# Refining a nanobody against a BrnT family toxin

The target is a bacterial toxin of the BrnT family: MKIEFDSNKSEKNSQERGLPFDNVKAFDWQTAVIIPDVRFDYPEPRLTATGFIDERLYVICFTLIAQGISVISFRKANKREVKKYEQQKSFSR

The starting binder is a nanobody: QLQLVESGGGLVQAGGSMRLSCAASRNIDEDLSGWHRQAPGKQRELVAKIQFIFIYYADSVKGRFTISRDNTKNTVYLQMNSLKVEDTAVYYCAAYDYTPEKVYWGQGTQVTVSS

Structure prediction before any mutation:
């Protein structure tokens, strides 16, 4: 799967959160919970994925591209997102 | 309300092929759906799932099974090739609905692989 991103956004995220977007390569998509972002009428679908890197949950906002994804944002999951993940994980077991 | 109806199960000899179908009562678009199975005396296990471009298989079926979706028919398929006796199970279709946030299950279809 191809992973694309804006290098300036990745550098800013690295400085502010310690999370360069390149770390998304280690994200476990198999057990991730993926939800469409319907807050706005975006010109292209926006999605959020909650899933593990190692033993911690993260959230990736992204769009689909021809052979992969384009990363918009990347951060640690908050408590509400962890709870939502737990509620949905039974589908993936 | 989302209803899922499996079809295509039955008896097949080892090495054979079979395609399961799961018809949804309404459009499920690119949302999460998939197949689970439960063999006698075992717990139900994920076989395959599909959501948008993301497709995943259990290690025991990789290279033999293929999940696909036809959104014009609201149907999810499981193509099963090179079937083995250990693939004998009841196969369940599942789909996730975001509103409400709930997993829906079909009634199941029996697949029996004889040697």
């Amino acid at each position: 799967m191809k992973i694309e991103f804006d290098s300036n956004k990745s550098e800013k995220n690295s400085q502010e959160r310690g999370l360069p977007f390149d770390n998304v390569k280690a994200f476990d998509w198999q057990t991730a919970v993926i939800i469409p972002d319907v807050r706005f009428d975006y010109p292209e679908p926006r999605l959020t994925a909650t899933g593990f890197i190692d033993e911690r949950l993260y959230v990736i906002c992204f769009t689909l591209i021809a052979q992969g994804i384009s990363v918009i944002s990347f951060r640690k999951a908050n408590k509400r997102e962890v709870k939502k993940y737990e509620q949905q994980k039974s589908f993936s077991r | 309300q989302l209803q899922l109806v499996e079809s295509g199960g039955g008896l097949v000899q080892a090495g054979g092929s079979m395609r399961l179908s799961c018809a949804a009562s309404r459009n499920i678009d690119e949302d999460l759906s998939g197949w689970h199975r439960q063999a006698p005396g075992k717990q139900r296990e994920l076989v395959a799932k599909i959501q948008f471009i993301f497709i995943y298989y259990a290690d025991s079926v990789k290279g033999r099974f293929t999940i696909s979706r036809d959104n014009t028919k609201n149907t999810v398929y499981l193509q099963m090739n090179s079937l083995k006796v250990e693939d004998t199970a009841v196969y369940y279709c599942a789909a996730y609905d975001y509103t409400p946030e709930k997993v829906y299950w079909g009634q199941g279809t029996q697949v029996t692989v004889s040697s």

The site has two main parts. One is a largely hydrophobic surface where the toxin's strand residues Ile34, Ile35, Pro36, Leu47, Phe62 and Leu64 meet its loop residues Met1, Trp29 and Gln30. The nanobody's CDR2 covers most of this. The other is the toxin's C-terminal tail, whose Phe91 lies among side chains from all three CDRs. Residues are numbered sequentially along each chain, not by an antibody scheme.

All structures and outcomes are computed rather than measured, each effect coming from a comparison of predicted interfaces. Every candidate is built on, and judged against, the best design so far, called the incumbent.

## Phe54→Lys and Tyr96→Arg

Combining Phe54→Lys with Tyr96→Arg brings a large predicted loss, and the complex cannot be modelled reliably. In the starting design, Phe54 nestles among target Met1, Trp29, Ile34 and Phe62, while Tyr96 hydrogen-bonds to target Gln88. Burying a charge in that hydrophobic pocket is probably costly, though the arginine may contribute.

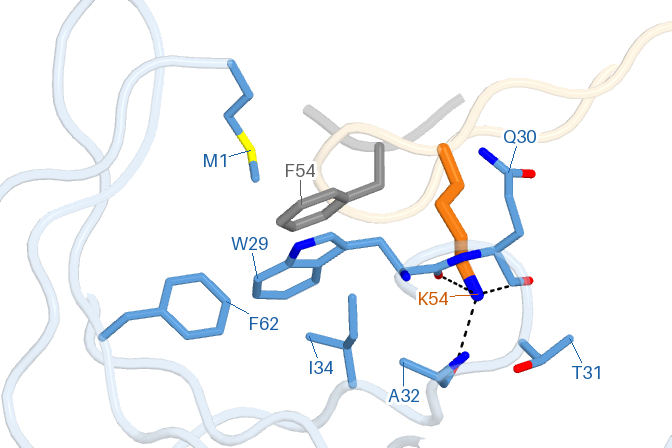
Phe54→Lys beside target Met1, Trp29, Ile34 and Phe62, with the old side chain gray, the new one orange and target residues blue. The close-ups each come from a single predicted structure, whose polar contacts are dashed; the text goes by what most predictions agree on, which may be fewer bonds.

## Leu32→Met and Tyr98→Leu

With Leu32→Met and Tyr98→Leu, predicted binding is essentially unchanged, so the starting design stays. Met32 gives up leucine's contact with target Phe91. Leu98 loses tyrosine's packing against target Ile35 and Pro36 and its hydrogen bond to the target's Ile34 backbone. These contacts appear dispensable, or are offset as binder Glu30 reaches target Pro36.

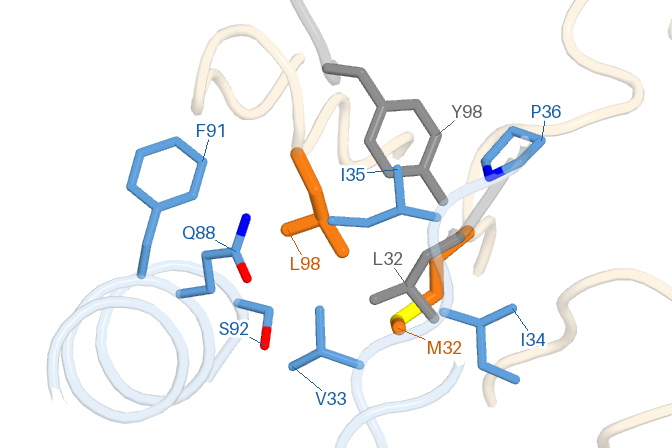
Leu32→Met and Tyr98→Leu with target Ile34, Ile35, Pro36 and Phe91.

## Phe52→Trp and Phe54→Val

The candidate carrying Phe52→Trp and Phe54→Val is a far poorer predicted binder, with no dependable pose. Phe52 ordinarily lies across target Ile34, Pro36, Leu47 and Leu64. Tryptophan may be too bulky there, or valine too short to fill the neighboring pocket.

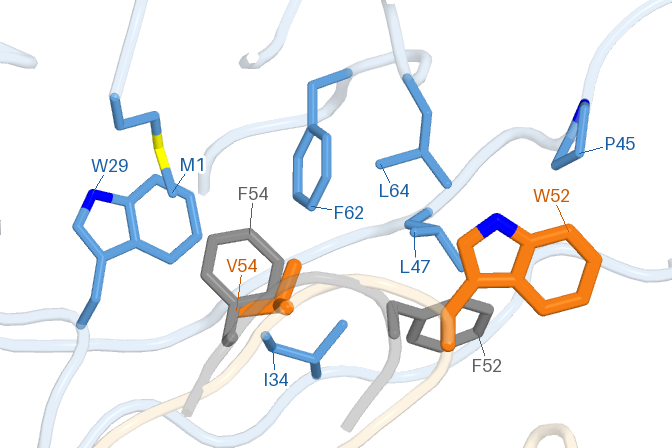
Phe52→Trp and Phe54→Val with target Trp29, Ile34, Leu47 and Leu64.

## Tyr56→Gln and Ala94→Leu

A large predicted loss follows Tyr56→Gln and Ala94→Leu, leaving the binder's placement uncertain. In the incumbent, Tyr56 rests on target Gln30 and Ala94 on target Phe91. Glutamine removes a flat packing surface, and leucine could crowd the tail.

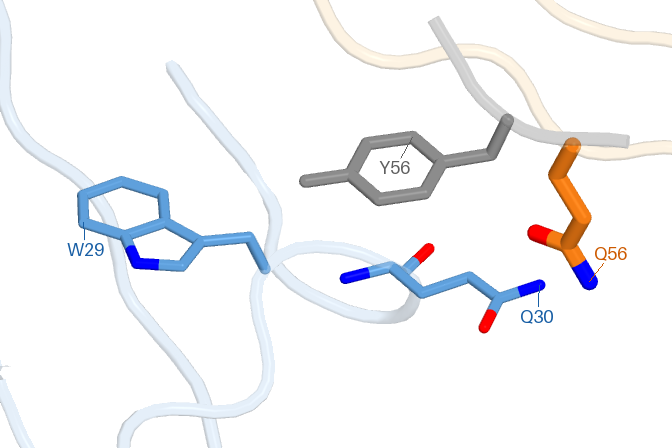
Tyr56→Gln beside target Trp29 and Gln30.

## Tyr96→Trp and Glu101→Asp

Together, Tyr96→Trp and Glu101→Asp give a large predicted gain, and this candidate becomes the incumbent. Position 96 trades a hydrogen bond to target Gln88 for packing against target Val33 and Phe91, nonpolar partners that suit a broad indole ring. The shorter Asp101 loses the salt bridge to target Lys84, instead meeting target Gln88 and hydrogen-bonding to the toxin's Lys89 backbone. Either substitution could improve the hold on the tail.

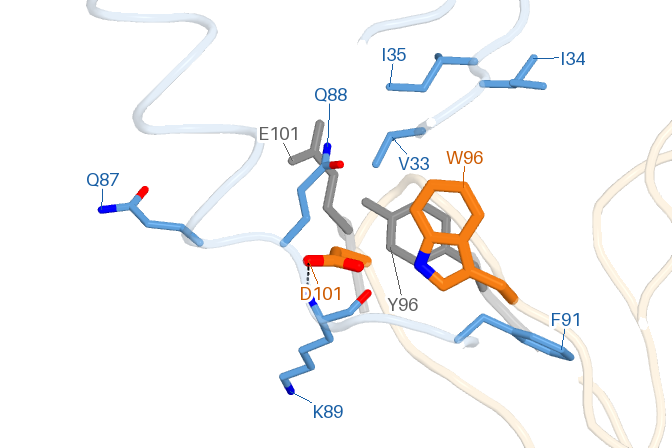
Tyr96→Trp and Glu101→Asp with target Val33, Gln88, Lys89 and Phe91.

## Phe52→Ile and Ala94→Val

Phe52→Ile with Ala94→Val makes a poorer predicted binder. Both positions keep their partners: target Leu47 and Leu64 for Ile52, target Phe91 for Val94. However, the binder's framework residues His36 and Leu46 lose contact with that phenylalanine, suggesting that the branched side chains alter how the tail sits.

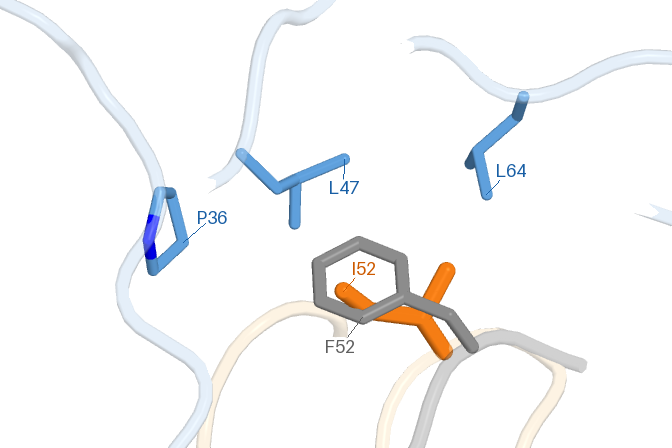
Phe52→Ile beside target Pro36, Leu47 and Leu64.

## Lys49→Tyr and Ile53→Met

The predicted loss from Lys49→Tyr and Ile53→Met is large, and no trustworthy complex emerges. Lys49 links both parts of the site, hydrogen-bonding to the target's Gln30 backbone and Ser92, while Ile53 touches target Leu64 and Gly68. A rigid tyrosine probably cannot reproduce that link, although methionine's share is unknown.

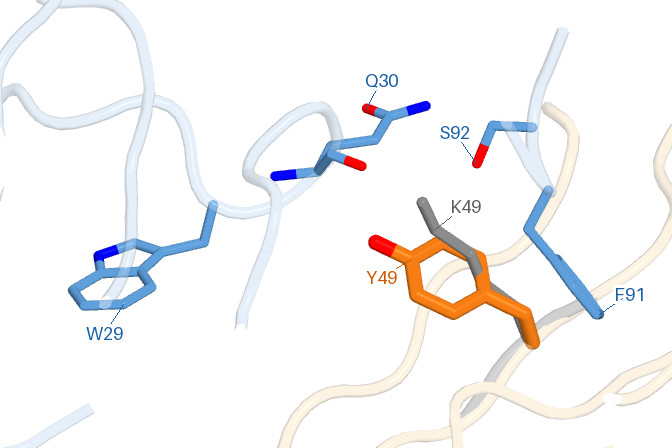
Lys49→Tyr, laid onto the incumbent's pose, with target Gln30, Phe91 and Ser92.

## Lys49→Gln and Gln51→Leu

Introducing Lys49→Gln and Gln51→Leu yields a much poorer predicted binder that lacks a reliable pose. Gln51 hydrogen-bonds to the backbone of target Ile34, which a leucine side chain cannot do. Glutamine at 49 remains polar but lacks lysine's reach and charge, so both anchors may be compromised.

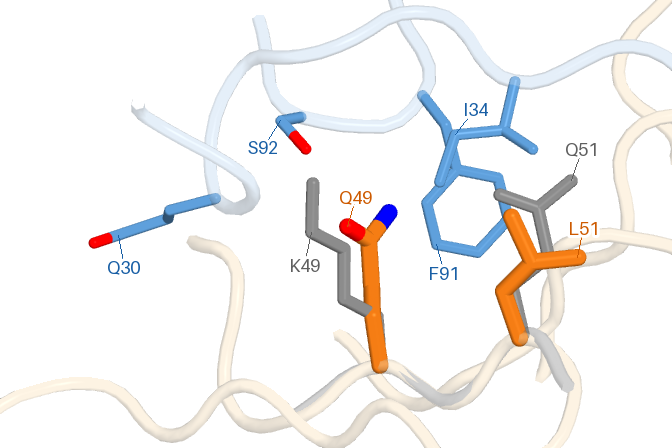
Lys49→Gln and Gln51→Leu, laid onto the incumbent's pose, with target Gln30, Ile34 and Ser92.

## Gly34→Phe and Tyr56→Leu

Gly34→Phe and Tyr56→Leu produce a predicted loss. The binder's new Phe34 finds no stable partner, and its His36 and Leu46 lose target Phe91, perhaps through crowding. Leu56 still meets target Gln30 but forfeits tyrosine's packing and backbone hydrogen bond with target Trp29.

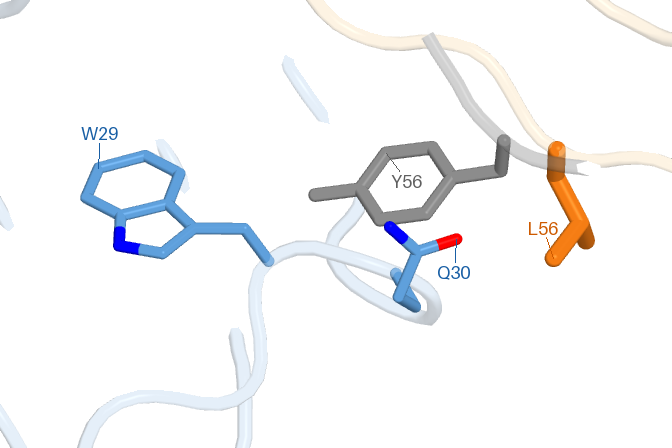
Tyr56→Leu beside target Trp29 and Gln30.

## Tyr56→Leu and Tyr98→Ile

Pairing Tyr56→Leu with Tyr98→Ile also gives a poorer predicted binder. Leu56 again loses target Trp29, and Ile98 only grazes the toxin where tyrosine covers its Ile35 and Pro36. Aliphatic side chains may cover these surfaces less well than rings do.

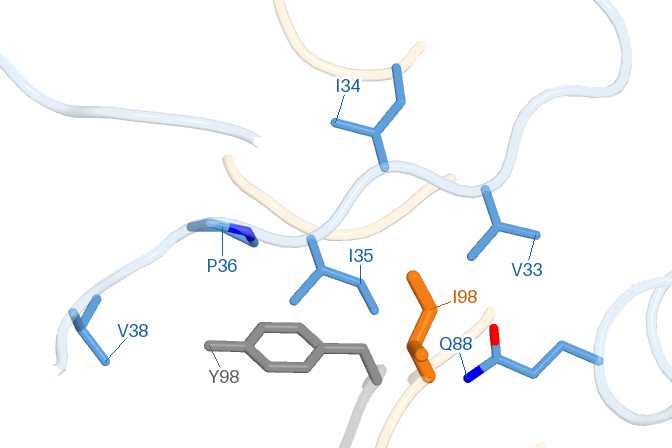
Tyr98→Ile with target Ile34, Ile35, Pro36 and Gln88.

## Phe54→Ile and Ala95→Ile

Phe54→Ile and Ala95→Ile cause a large predicted loss. Ile54 retains target Met1, Trp29 and Ile34 but no longer reaches target Phe62. Position 95 hardly meets the toxin with either side chain. An underfilled pocket is a plausible cause, though Ile95 could disturb the nanobody itself.

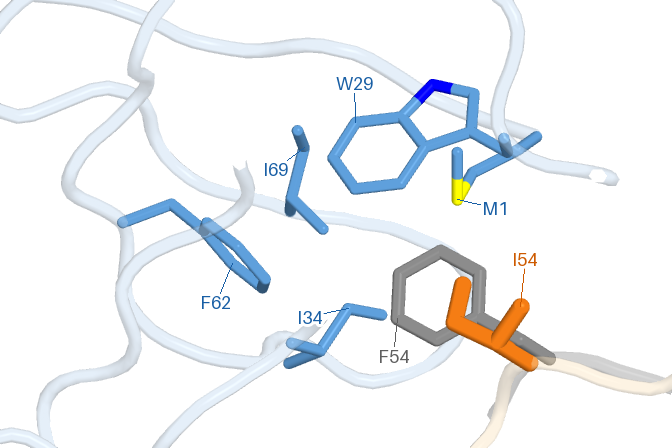
Phe54→Ile with target Met1, Trp29, Ile34 and Phe62.

## Gln51→Phe and Ala95→Met

With Gln51→Phe and Ala95→Met, the candidate is a far poorer predicted binder and cannot be placed with confidence. Phenylalanine adds bulk and cannot make glutamine's hydrogen bond to target Ile34. Ala95 only brushes target Phe91, so any harm from enlarging it may be indirect.

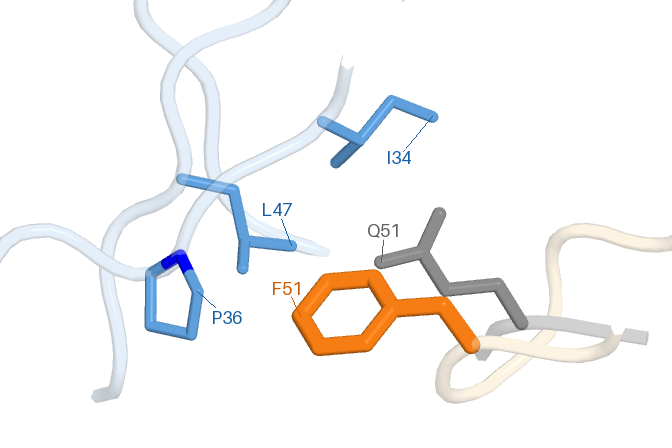
Gln51→Phe beside target Ile34, Pro36 and Leu47.

## Phe54→Tyr and Asp101→Trp

Phe54→Tyr and Asp101→Trp lead to a large predicted loss and an unresolved pose. Tyrosine would push a hydroxyl into the hydrophobic pocket, while tryptophan replaces a small polar partner of target Gln88 and Lys89 with a bulky ring. Either could be responsible.

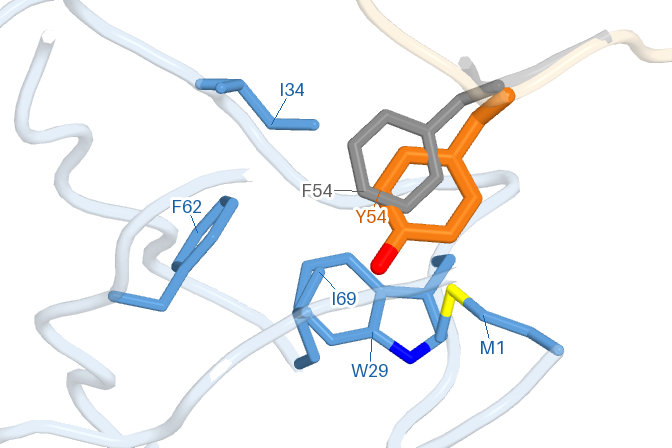
Phe54→Tyr, laid onto the incumbent's pose, with target Met1, Trp29, Ile34 and Phe62.

## Tyr98→Ile and Asp101→Gln

Tyr98→Ile and Asp101→Gln leave predicted binding about level, and the incumbent stays. Ile98 largely withdraws from target Ile35 and Pro36. Gln101 loses the hydrogen bond to target Lys89 but gains contact with target Phe91. Since Ile98 is tolerated here, its earlier partner Leu56 looks the likelier liability, unless Gln101 is compensating.

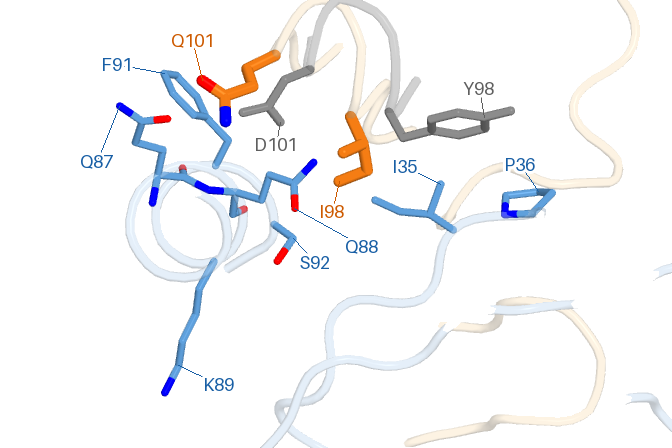
Tyr98→Ile and Asp101→Gln with target Ile35, Pro36, Gln88 and Phe91.

## Phe52→Tyr and Val103→Thr

Phe52→Tyr and Val103→Thr make a far better predicted binder, and both are carried forward. Tyr52 keeps target Leu47 and Leu64 and adds target Ile34. Val103 scarcely reaches the tail, whereas Thr103 lies against target Phe91 and hydrogen-bonds to the toxin's Lys89 backbone. Threonine offers a hydroxyl in a valine-like shape, which plausibly suits exposed backbone, but the gain belongs to the pair.

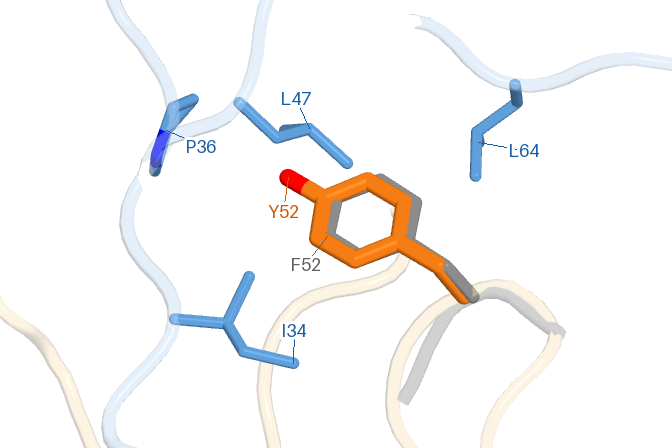
Phe52→Tyr with target Ile34, Pro36, Leu47 and Leu64.

## Ser33→Val and Trp96→Arg

A predicted loss accompanies Ser33→Val and Trp96→Arg. Binder position 33 remains marginal to the interface. Trp96 now spans target Val33, Ile35, Ser90 and Phe91, and arginine keeps only the last of these. Its new hydrogen bond to the target's Gln88 backbone apparently fails to compensate, and binder Asp101 also loses target Lys89.

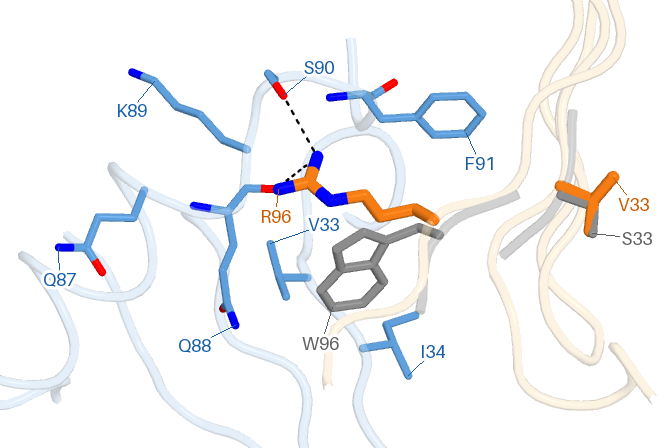
Ser33→Val and Trp96→Arg with target Val33, Gln88, Ser90 and Phe91.

## Trp96→Thr and Thr103→Trp

Exchanging two side chains through Trp96→Thr and Thr103→Trp incurs a large predicted loss. Thr96 makes no lasting contact, and Trp103 touches target Phe91 without the hydrogen bond to target Lys89. Composition is unchanged, so what seems to matter is where the ring and the hydroxyl sit.

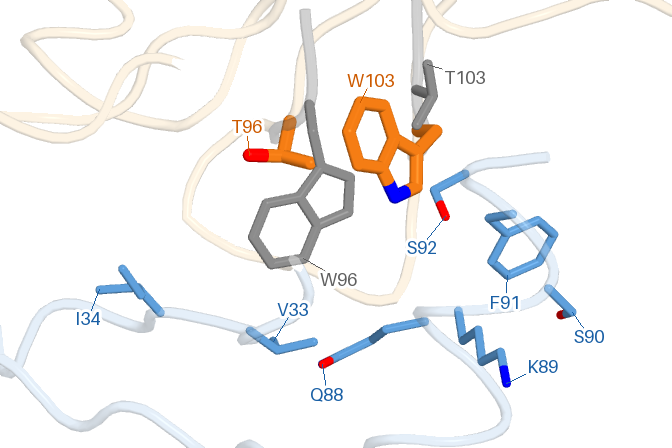
Trp96→Thr and Thr103→Trp with target Val33, Lys89, Ser90 and Phe91.

## Tyr56→Leu and Tyr98→His

The candidate with Tyr56→Leu and Tyr98→His is a poorer predicted binder. Local contacts do not explain this: Leu56 keeps target Gln30, and His98 keeps target Ile35 and Pro36. Farther away, binder Lys49 and Thr103 lose hydrogen bonds to the tail's backbone, which may contribute.

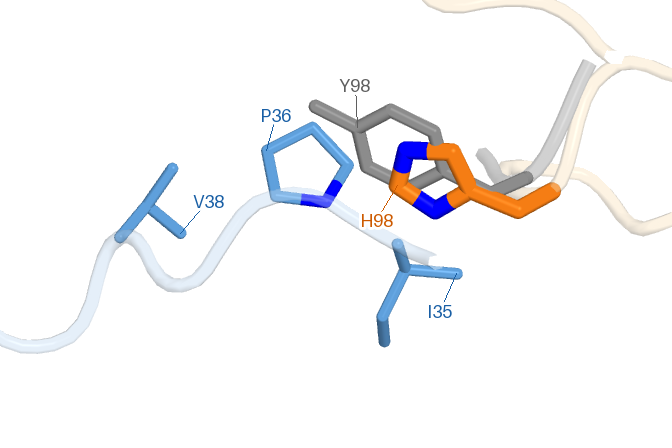
Tyr98→His beside target Ile35, Pro36 and Val38.

## Glu30→Ser and Tyr98→His

Glu30→Ser with Tyr98→His delivers a predicted gain and replaces the incumbent. The small Ser30 settles against target Pro36, where glutamate has no steady contact. His98 preserves ring packing on target Ile35 and Pro36, and binder Trp96 picks up target Gln88. Because His98 also appears in the preceding candidate, the opposite outcomes point to Ser30 helping, Leu56 hurting, or both.

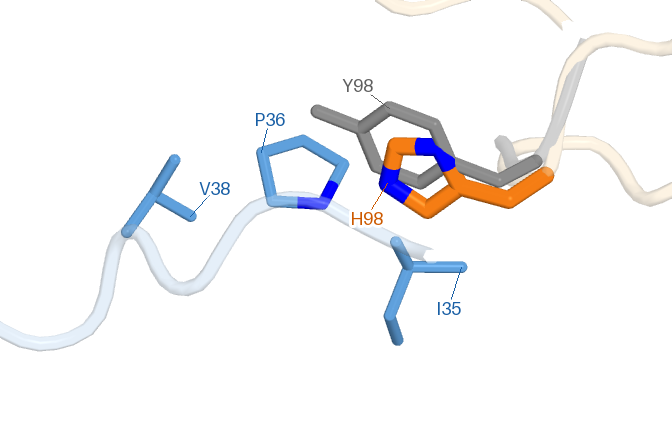
Tyr98→His with target Ile35, Pro36 and Val38.

## The resulting design and what the target favors

The best design carries Glu30→Ser, Phe52→Tyr, Tyr96→Trp, Tyr98→His, Glu101→Asp and Val103→Thr. It is a far better predicted binder than the start, with a confidently modelled interface.

Its sequence is: QLQLVESGGGLVQAGGSMRLSCAASRNIDSDLSGWHRQAPGKQRELVAKIQYIFIYYADSVKGRFTISRDNTKNTVYLQMNSLKVEDTAVYYCAAWDHTPDKTYWGQGTQVTVSS

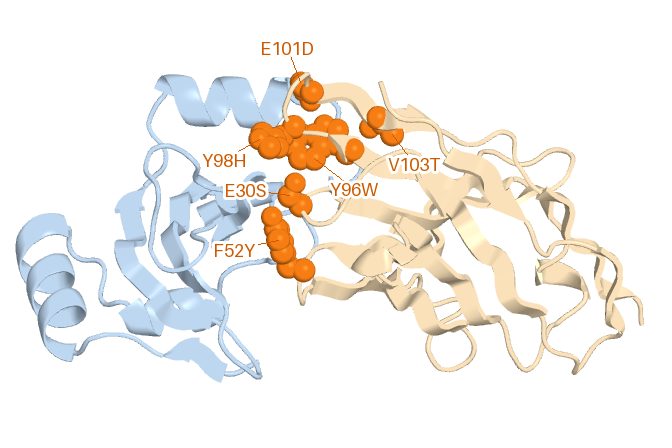
The final complex, with the target pale blue, the binder pale orange and side chains that differ from the start as orange spheres.

On the toxin's hydrophobic surface, the predictions favor aromatic side chains from CDR2: Phe54 in the pocket lined by target Met1, Trp29, Ile34 and Phe62, Tyr52 over target Leu47 and Leu64, and Tyr56 against target Gln30. Alongside them, binder Lys49 and Gln51 supply hydrogen bonds to the toxin's backbone.

At the tail, they favor a broad ring at binder position 96, bridging target Val33 and Phe91, and small polar residues at 101 and 103 that engage the target's Lys89 backbone. Binder position 98 is more forgiving, with histidine doing well alongside Ser30.

They disfavor candidates that put charged, polar or smaller residues at binder position 54, remove the rings at 52, 56 or 96, replace Lys49 or Gln51, or enlarge Gly34, Ala94 or Ala95. Since every substitution comes with a partner, these preferences are inferences from recurring patterns.